A minibinder against a bacterial DUF664 protein

The starting design is a helical minibinder of 81 residues, modelled against a bacterial DUF664 domain-containing protein. All structures here are computed, and the effect of each sequence change is inferred from those models, not measured.

Target sequence: MALHLVRCVRLARQEFRRAIEGMSEADLEKRVGGVNSIAWMAGHLAWQEQAYWLTSRGMEPIADLAPYKNGCEPCAPSFAELFAAWEQVTAATDAWLDGLTEDDLRGHFPGRRFFEIENIGSLMMRVFGHYYVHVGQITAIRKILGYDVPGFVGSQEGAYFE

Starting binder sequence: SSDFSLSPKALYELLEVFNYEDPFVIDVLYELIEKIGDEKFKNMSAKEQAEEFKKAYKEEYGNDPTDRQFEKLVKFFEKYF

Predicted complex (target, then binder):
């Protein structure tokens, strides 16, 4: 069974999927009130997971996501392309995430100075929180555009603490 | 290689300039100081240091810091250099 913190990250990924359900592609690519588009958020979330879980380990990037790391104003990205990249990145990380132990979470990736001040466990919390920042933004965008807003945090079955 | 080292508090303040969205700005800073040299970098004004950082940041990330981020960078360099 995957570590609880890993299951929390996966729950956060699921909440992102739930937050965008039923939205048209045009609206997913729209910038509302100066907020980056939901399409950009997909690329941005994918960038973080690729940087933290793949390239930090010396693996090649799956997708060119550098344009989506930060400050992509005024960007008009393709939702289809960025969501596909997000799916590819998240799928590529799953086997490694499943193999993590609690001792691994105390460890640090090499190479980057940022990884000296944050361990793998604290990076997991950043990924978890980062998803919910954007889920909150998506919820606001949905309300502005006239969509139904999903309930607050959804089912916690996937993160049940055993 | 440089022996220069900032405290964790200073490093978290640098991360805060970029809203924790550009975590590798720490690496940009250390690589910049290594390239220029500790003494030369410390002899720059805070504004000059921020301008050099801006160039290195753009090389790494493909965009400039915002004007507000640049102002915070100048204050960061005034405080820690």

The binder's helix 1 lays L11 and Y12 against target I117, and L15 against target F114, while Y12 also hydrogen-bonds to the target's I117 backbone and E118. On binder helix 2, P23, F24, I26, D27 and Y30 cover a patch formed by target Y52, R112, R113 and F114. Binder Y20, in the connecting loop, meets target R126, and Y61 on helix 4 meets target K69. Each round makes replacements in the template, the best design so far, and is judged against it.

Introducing L11A+I26A into the binder leaves its predicted affinity about unchanged. Binder L11 loses its packing against target I117, and I26 its packing against R113 and F114. Both alanines instead meet target F115, as do binder Y12 and L15. This rearrangement may compensate for the smaller side chains. The template stays as it is.

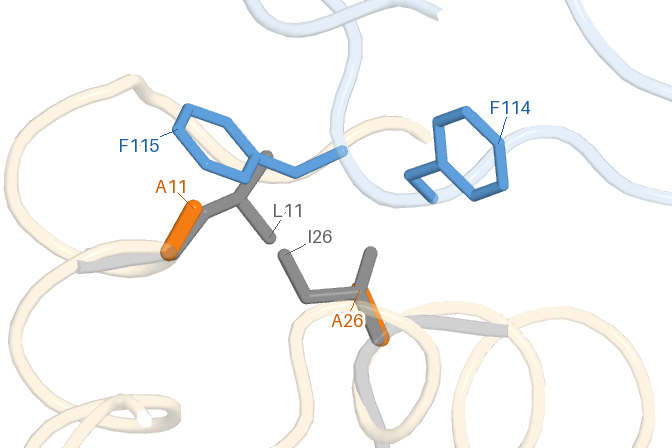
L11A+I26A near target F114 and F115, with the old binder laid onto the new pose; old side chains are gray, new ones orange and target residues blue. Dashes in these pictures mark polar contacts in a single prediction; some don't hold up in repeat predictions, and the text doesn't count them.

E21D+F24Q is a predicted setback for binding and is set aside. Binder E21 only grazes target H44, W47 and K69, whereas F24 rests against Y52, R112 and F114. The variant has no reliable modelled placement. A polar amide is plausibly a poor substitute for a ring among these aromatic residues, but the shortened loop side chain may also contribute.

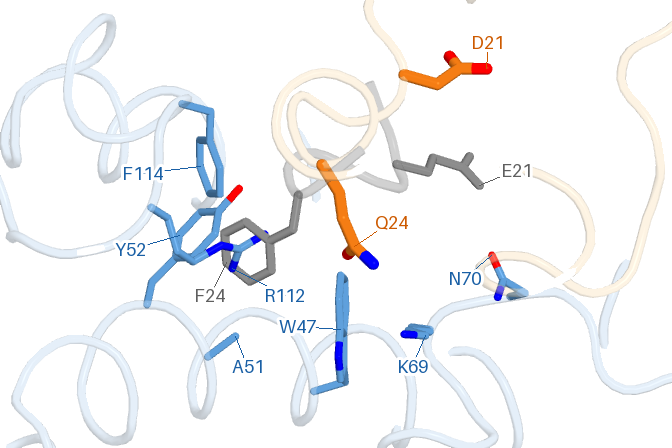
E21D+F24Q with target W47, Y52, K69, R112 and F114 among the residues drawn.

F24L alone is likely detrimental to binding relative to the template, which is kept. Again the model cannot place the binder with confidence. Leucine preserves the nonpolar character, so the result suggests that target Y52, R112 and F114 favor the size and flat face of phenylalanine as well.

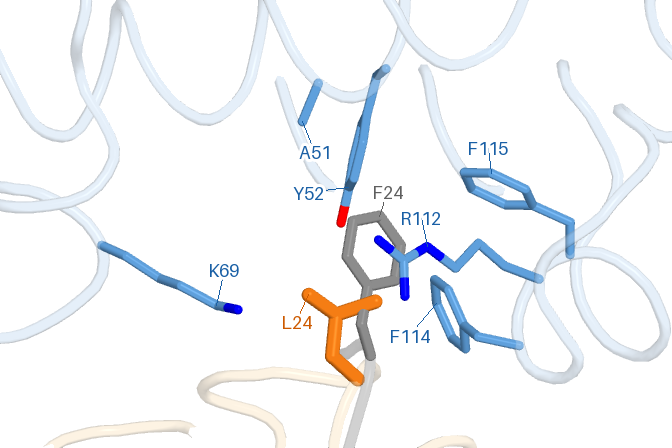
F24L with target Y52, R112, F114 and F115 among its neighbors.

D27Q+Y61R makes predicted binding much weaker and is discarded. In the template, binder D27 lies against target R112 and hydrogen-bonds to the R113 backbone, while Y61 leans on K69. Glutamine removes a negative charge beside arginines, and the new arginine brings a positive charge toward a lysine. Either could be costly, but no dependable pose remains to examine.

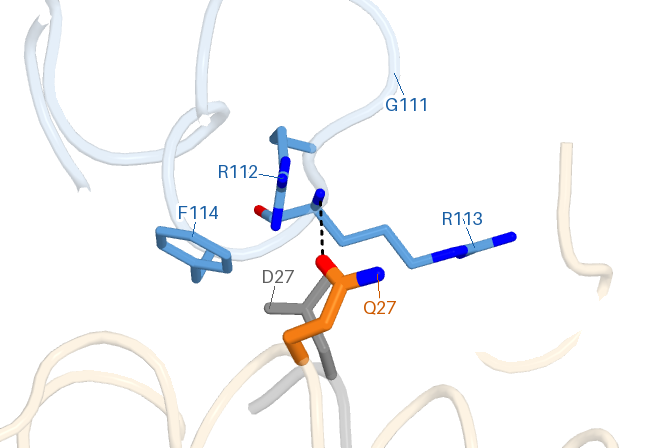
D27Q beside target G111, R112, R113 and F114.

Introducing L15R+D22E decreases the predicted affinity, so neither is retained. Binder L15 supplies a nonpolar contact to target F114, and loop residue D22 just brushes K69. The variant's position on the target is uncertain. Placing a charge at a hydrophobic contact looks the harsher change, although the pair does not separate the two effects.

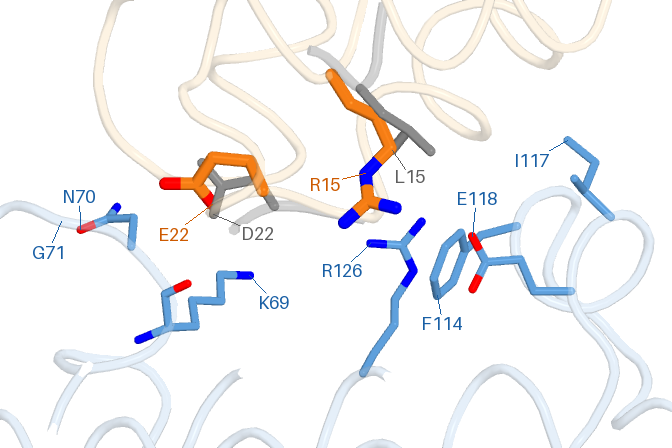
L15R+D22E with target K69, F114, I117 and R126 among the residues drawn.

D27Y on its own is a large predicted setback and is dropped. No trustworthy pose emerges. Aspartate can accept a hydrogen bond from the target's R113 backbone at short reach while complementing the charge of R112. A bulky, neutral tyrosine presumably cannot fill that double role.

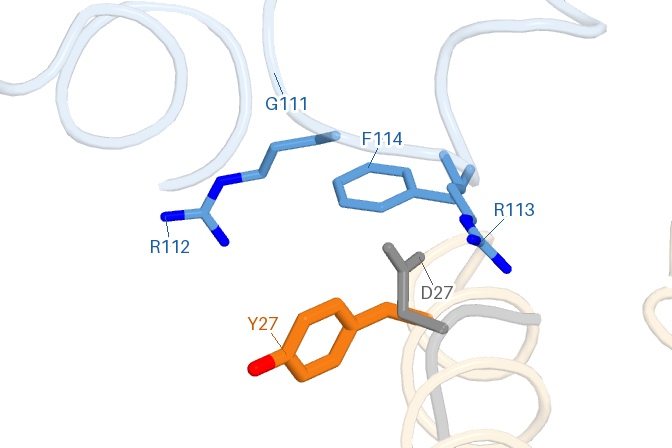
D27Y beside target G111, R112, R113 and F114.

L11I+E16Q is likely beneficial for binding, and both replacements enter the template. Binder I11 packs against target I117 as leucine did, and position 16, also on helix 1, has no lasting target contact in either form. The pose shifts, however: binder F24 reaches target W47, and binder E60 gains packing and a salt bridge with target K69. These additions may explain the gain, though neither replacement can be credited alone.

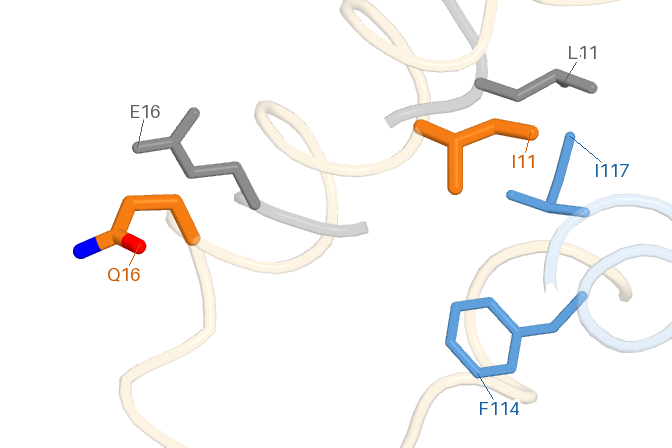
L11I+E16Q with target F114 and I117.

S5D+N19E makes predicted binding stronger, and the pair is carried forward. Both positions lie in binder loops, without steady target contact before or after. Elsewhere, binder Y20 regains its packing on target R126, while E60 loses its packing on K69. Added negative charge could suit a site rich in basic residues, but the contacts offer no clear explanation.

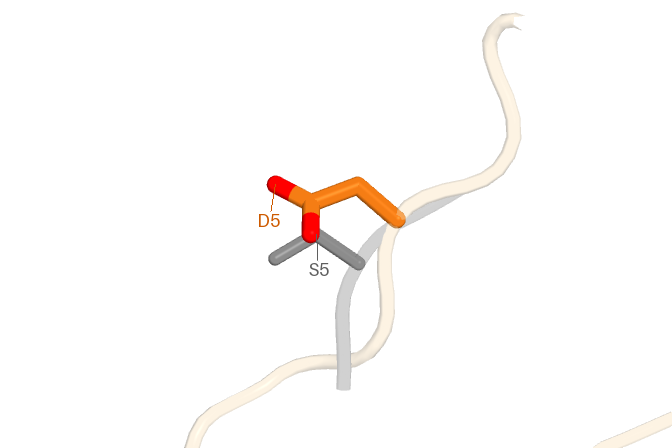
S5D, with no target residue close enough to be drawn.

Introducing F24I+Y61N sharply decreases the predicted affinity, and the template stands. Binder F24 by now nestles among target W47, A51, Y52, R112 and F115, whereas isoleucine scarcely reaches R112. Binder N61 hydrogen-bonds to target K69 and still packs against it, but loses tyrosine's contact with N70. Binder Y12, Y20 and I26 also lose packing. Vacating the aromatic pocket is a plausible cause, consistent with F24L, though Y61N may share the cost.

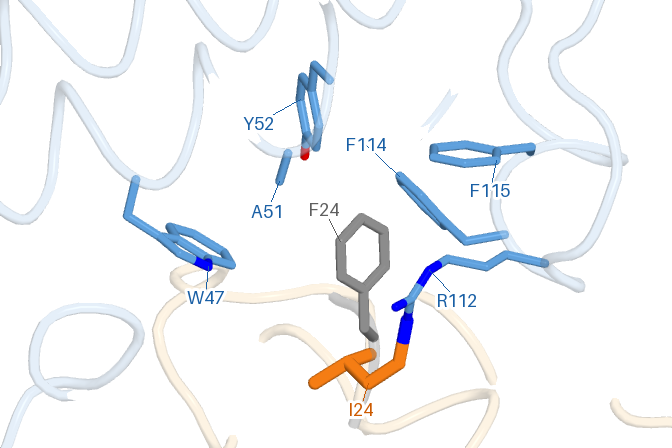
F24I among target W47, A51, Y52, R112, F114 and F115.

L14F is a predicted improvement for binding and joins the template. Neither side chain at this helix 1 position holds a contact with the target. Target F114, meanwhile, gains binder F24 as a partner and loses I26. The larger ring may adjust how the binder's helices sit together, an indirect effect that the contacts cannot establish.

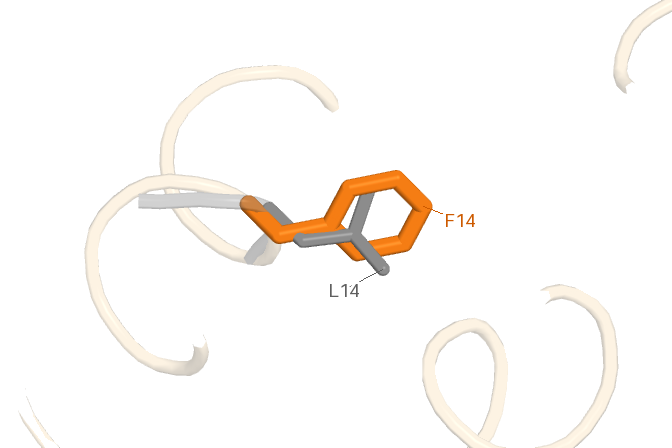
L14F, with no target residue near enough to be shown.

I11W is likely to be strongly detrimental to binding and is not kept. Where binder I11 touches only target I117, tryptophan spreads across R113, E116 and I117. Binder I26 and D27 add packing too, but Y12 loses its packing on target E118, and binder N63 parts from target C72. The large ring may disturb the seating of the whole binder, so more contact at one spot need not help.

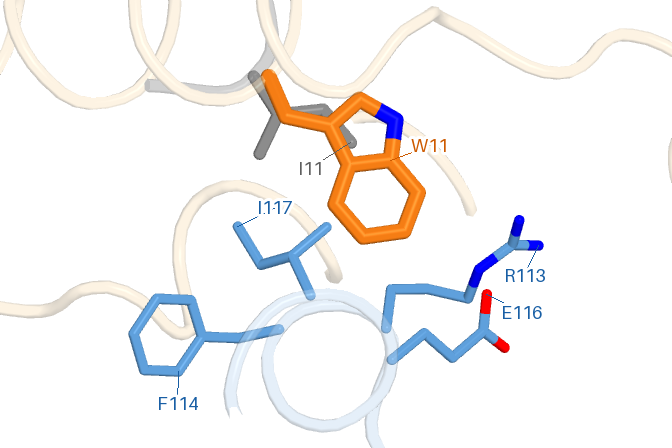
I11W with target R113, F114, E116 and I117.

Y20F makes predicted binding essentially no different, and the template keeps tyrosine. Binder Y20 makes only glancing contact with target R126 in this template, while phenylalanine packs against both R126 and F114. The hydroxyl appears dispensable, and the closer packing brings no evident advantage.

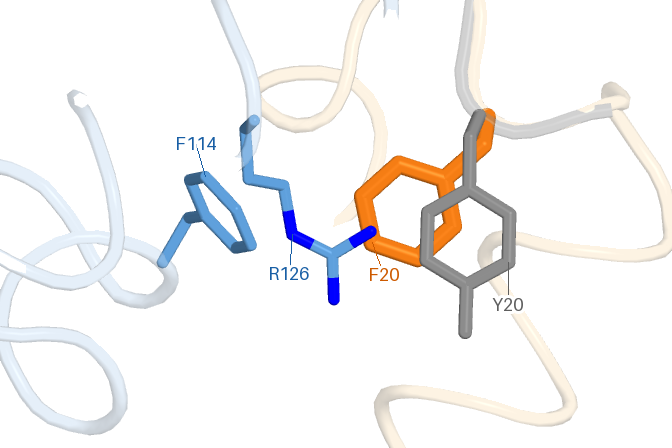
Y20F beside target F114 and R126.

Introducing F24Y+D27R greatly decreases the predicted affinity, and both are left behind. The model finds no convincing way to seat this variant. Tyrosine adds a hydroxyl to a ring closely surrounded by target side chains. Arginine reverses the charge of binder D27, which now forms a salt bridge with target R112 alongside its hydrogen bond to the R113 backbone. D27Y already shows that position 27 is sensitive, so the cost of the hydroxyl remains unknown.

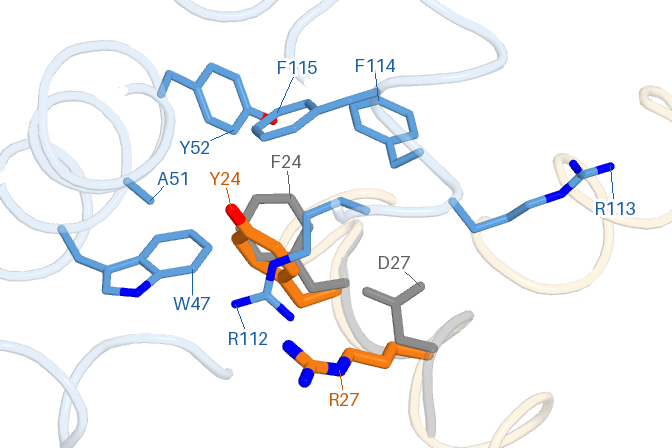
F24Y+D27R laid onto the earlier design's pose, with target W47, Y52, R112, R113 and F114 among the residues drawn.

E60F is a predicted setback for binding, so glutamate stays. On helix 4, binder E60 forms a salt bridge with target K69. Phenylalanine can pack against the lysine but cannot pair with its charge, which suggests that the charge is the useful feature here.

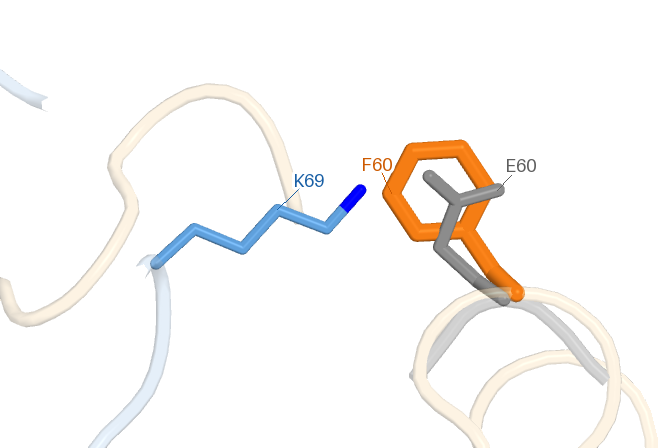
E60F beside target K69.

E21D+D22V is likely very detrimental to binding and is not adopted. In the current template, binder E21 packs on target N70 and hydrogen-bonds to the G71 backbone, while D22 rests against W47 and K69. The shorter D21 loses those contacts and only skims H44 and K69, and V22 meets N70 instead. Lost reach at one position and lost charge near the lysine at the other could both matter.

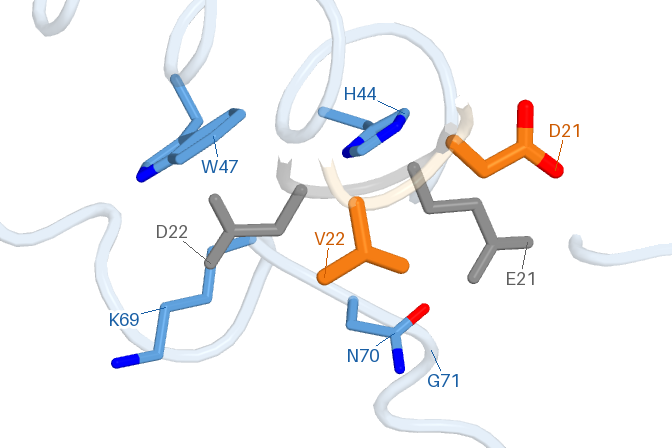
E21D+D22V with target H44, W47, K69, N70 and G71.

L15R+I26V makes predicted binding much weaker, leaving the template unchanged. Binder R15 still lies against target F114 but brings its positive charge close to target R126. The smaller V26 has only slight contact with target R113 and F114, and binder F24 loses F114. Repulsion would fit both variants containing L15R, although that replacement is never tested alone.

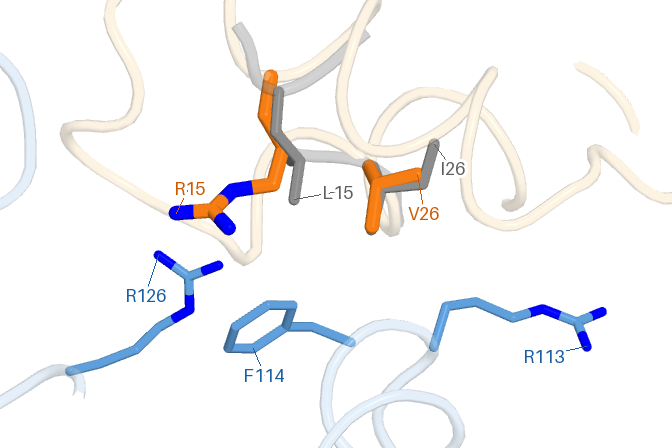
L15R+I26V with target R113, F114 and R126.

The best design overall carries S5D+L11I+L14F+E16Q+N19E. Its predicted binding is far better than that of the starting design, and its interface is modelled with confidence. Of the replaced residues, only I11 is in steady contact with the target.

Final binder sequence: SSDFDLSPKAIYEFLQVFEYEDPFVIDVLYELIEKIGDEKFKNMSAKEQAEEFKKAYKEEYGNDPTDRQFEKLVKFFEKYF

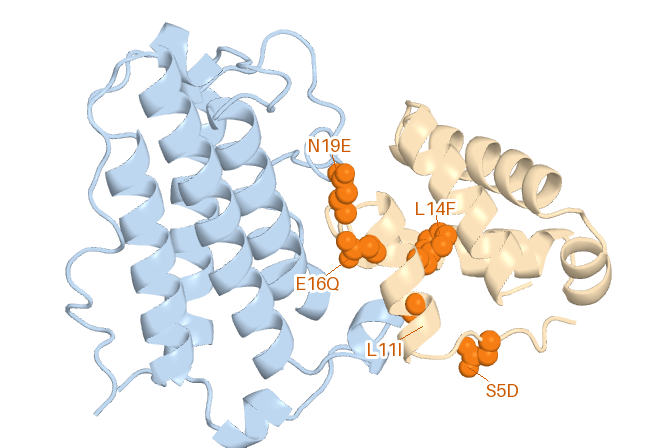
The final complex, with the target pale blue, the binder pale orange and side chains that differ from the start as orange spheres.

For this target, the predictions favor a nonpolar center flanked by acidic groups. Binder F24 fills the pocket of target W47, A51, Y52, R112, F114 and F115, and even leucine serves less well. Binder D27 supplies a short acidic side chain for target R112 and the R113 backbone. A moderately sized aliphatic residue at binder position 11 suits target I117, with Y12 alongside bonding to target E118. Binder L15 and P23 cover target F114, while I26 and Y30 cover R113.

At the target loop from K69 to C72, the models favor binder E60 for its salt bridge and support keeping E21, D22 and Y61, though these are changed only in pairs. Binder Y57 and N63 add hydrogen bonds to target N70. Binder position 20 accepts tyrosine or phenylalanine, and phenylalanine is preferred to leucine at 14, away from the interface. The predictions argue against losing the ring at 24, giving up the acids at 27 and 60, placing tryptophan at 11 and, more tentatively, bringing positive charge near the target's arginines and K69.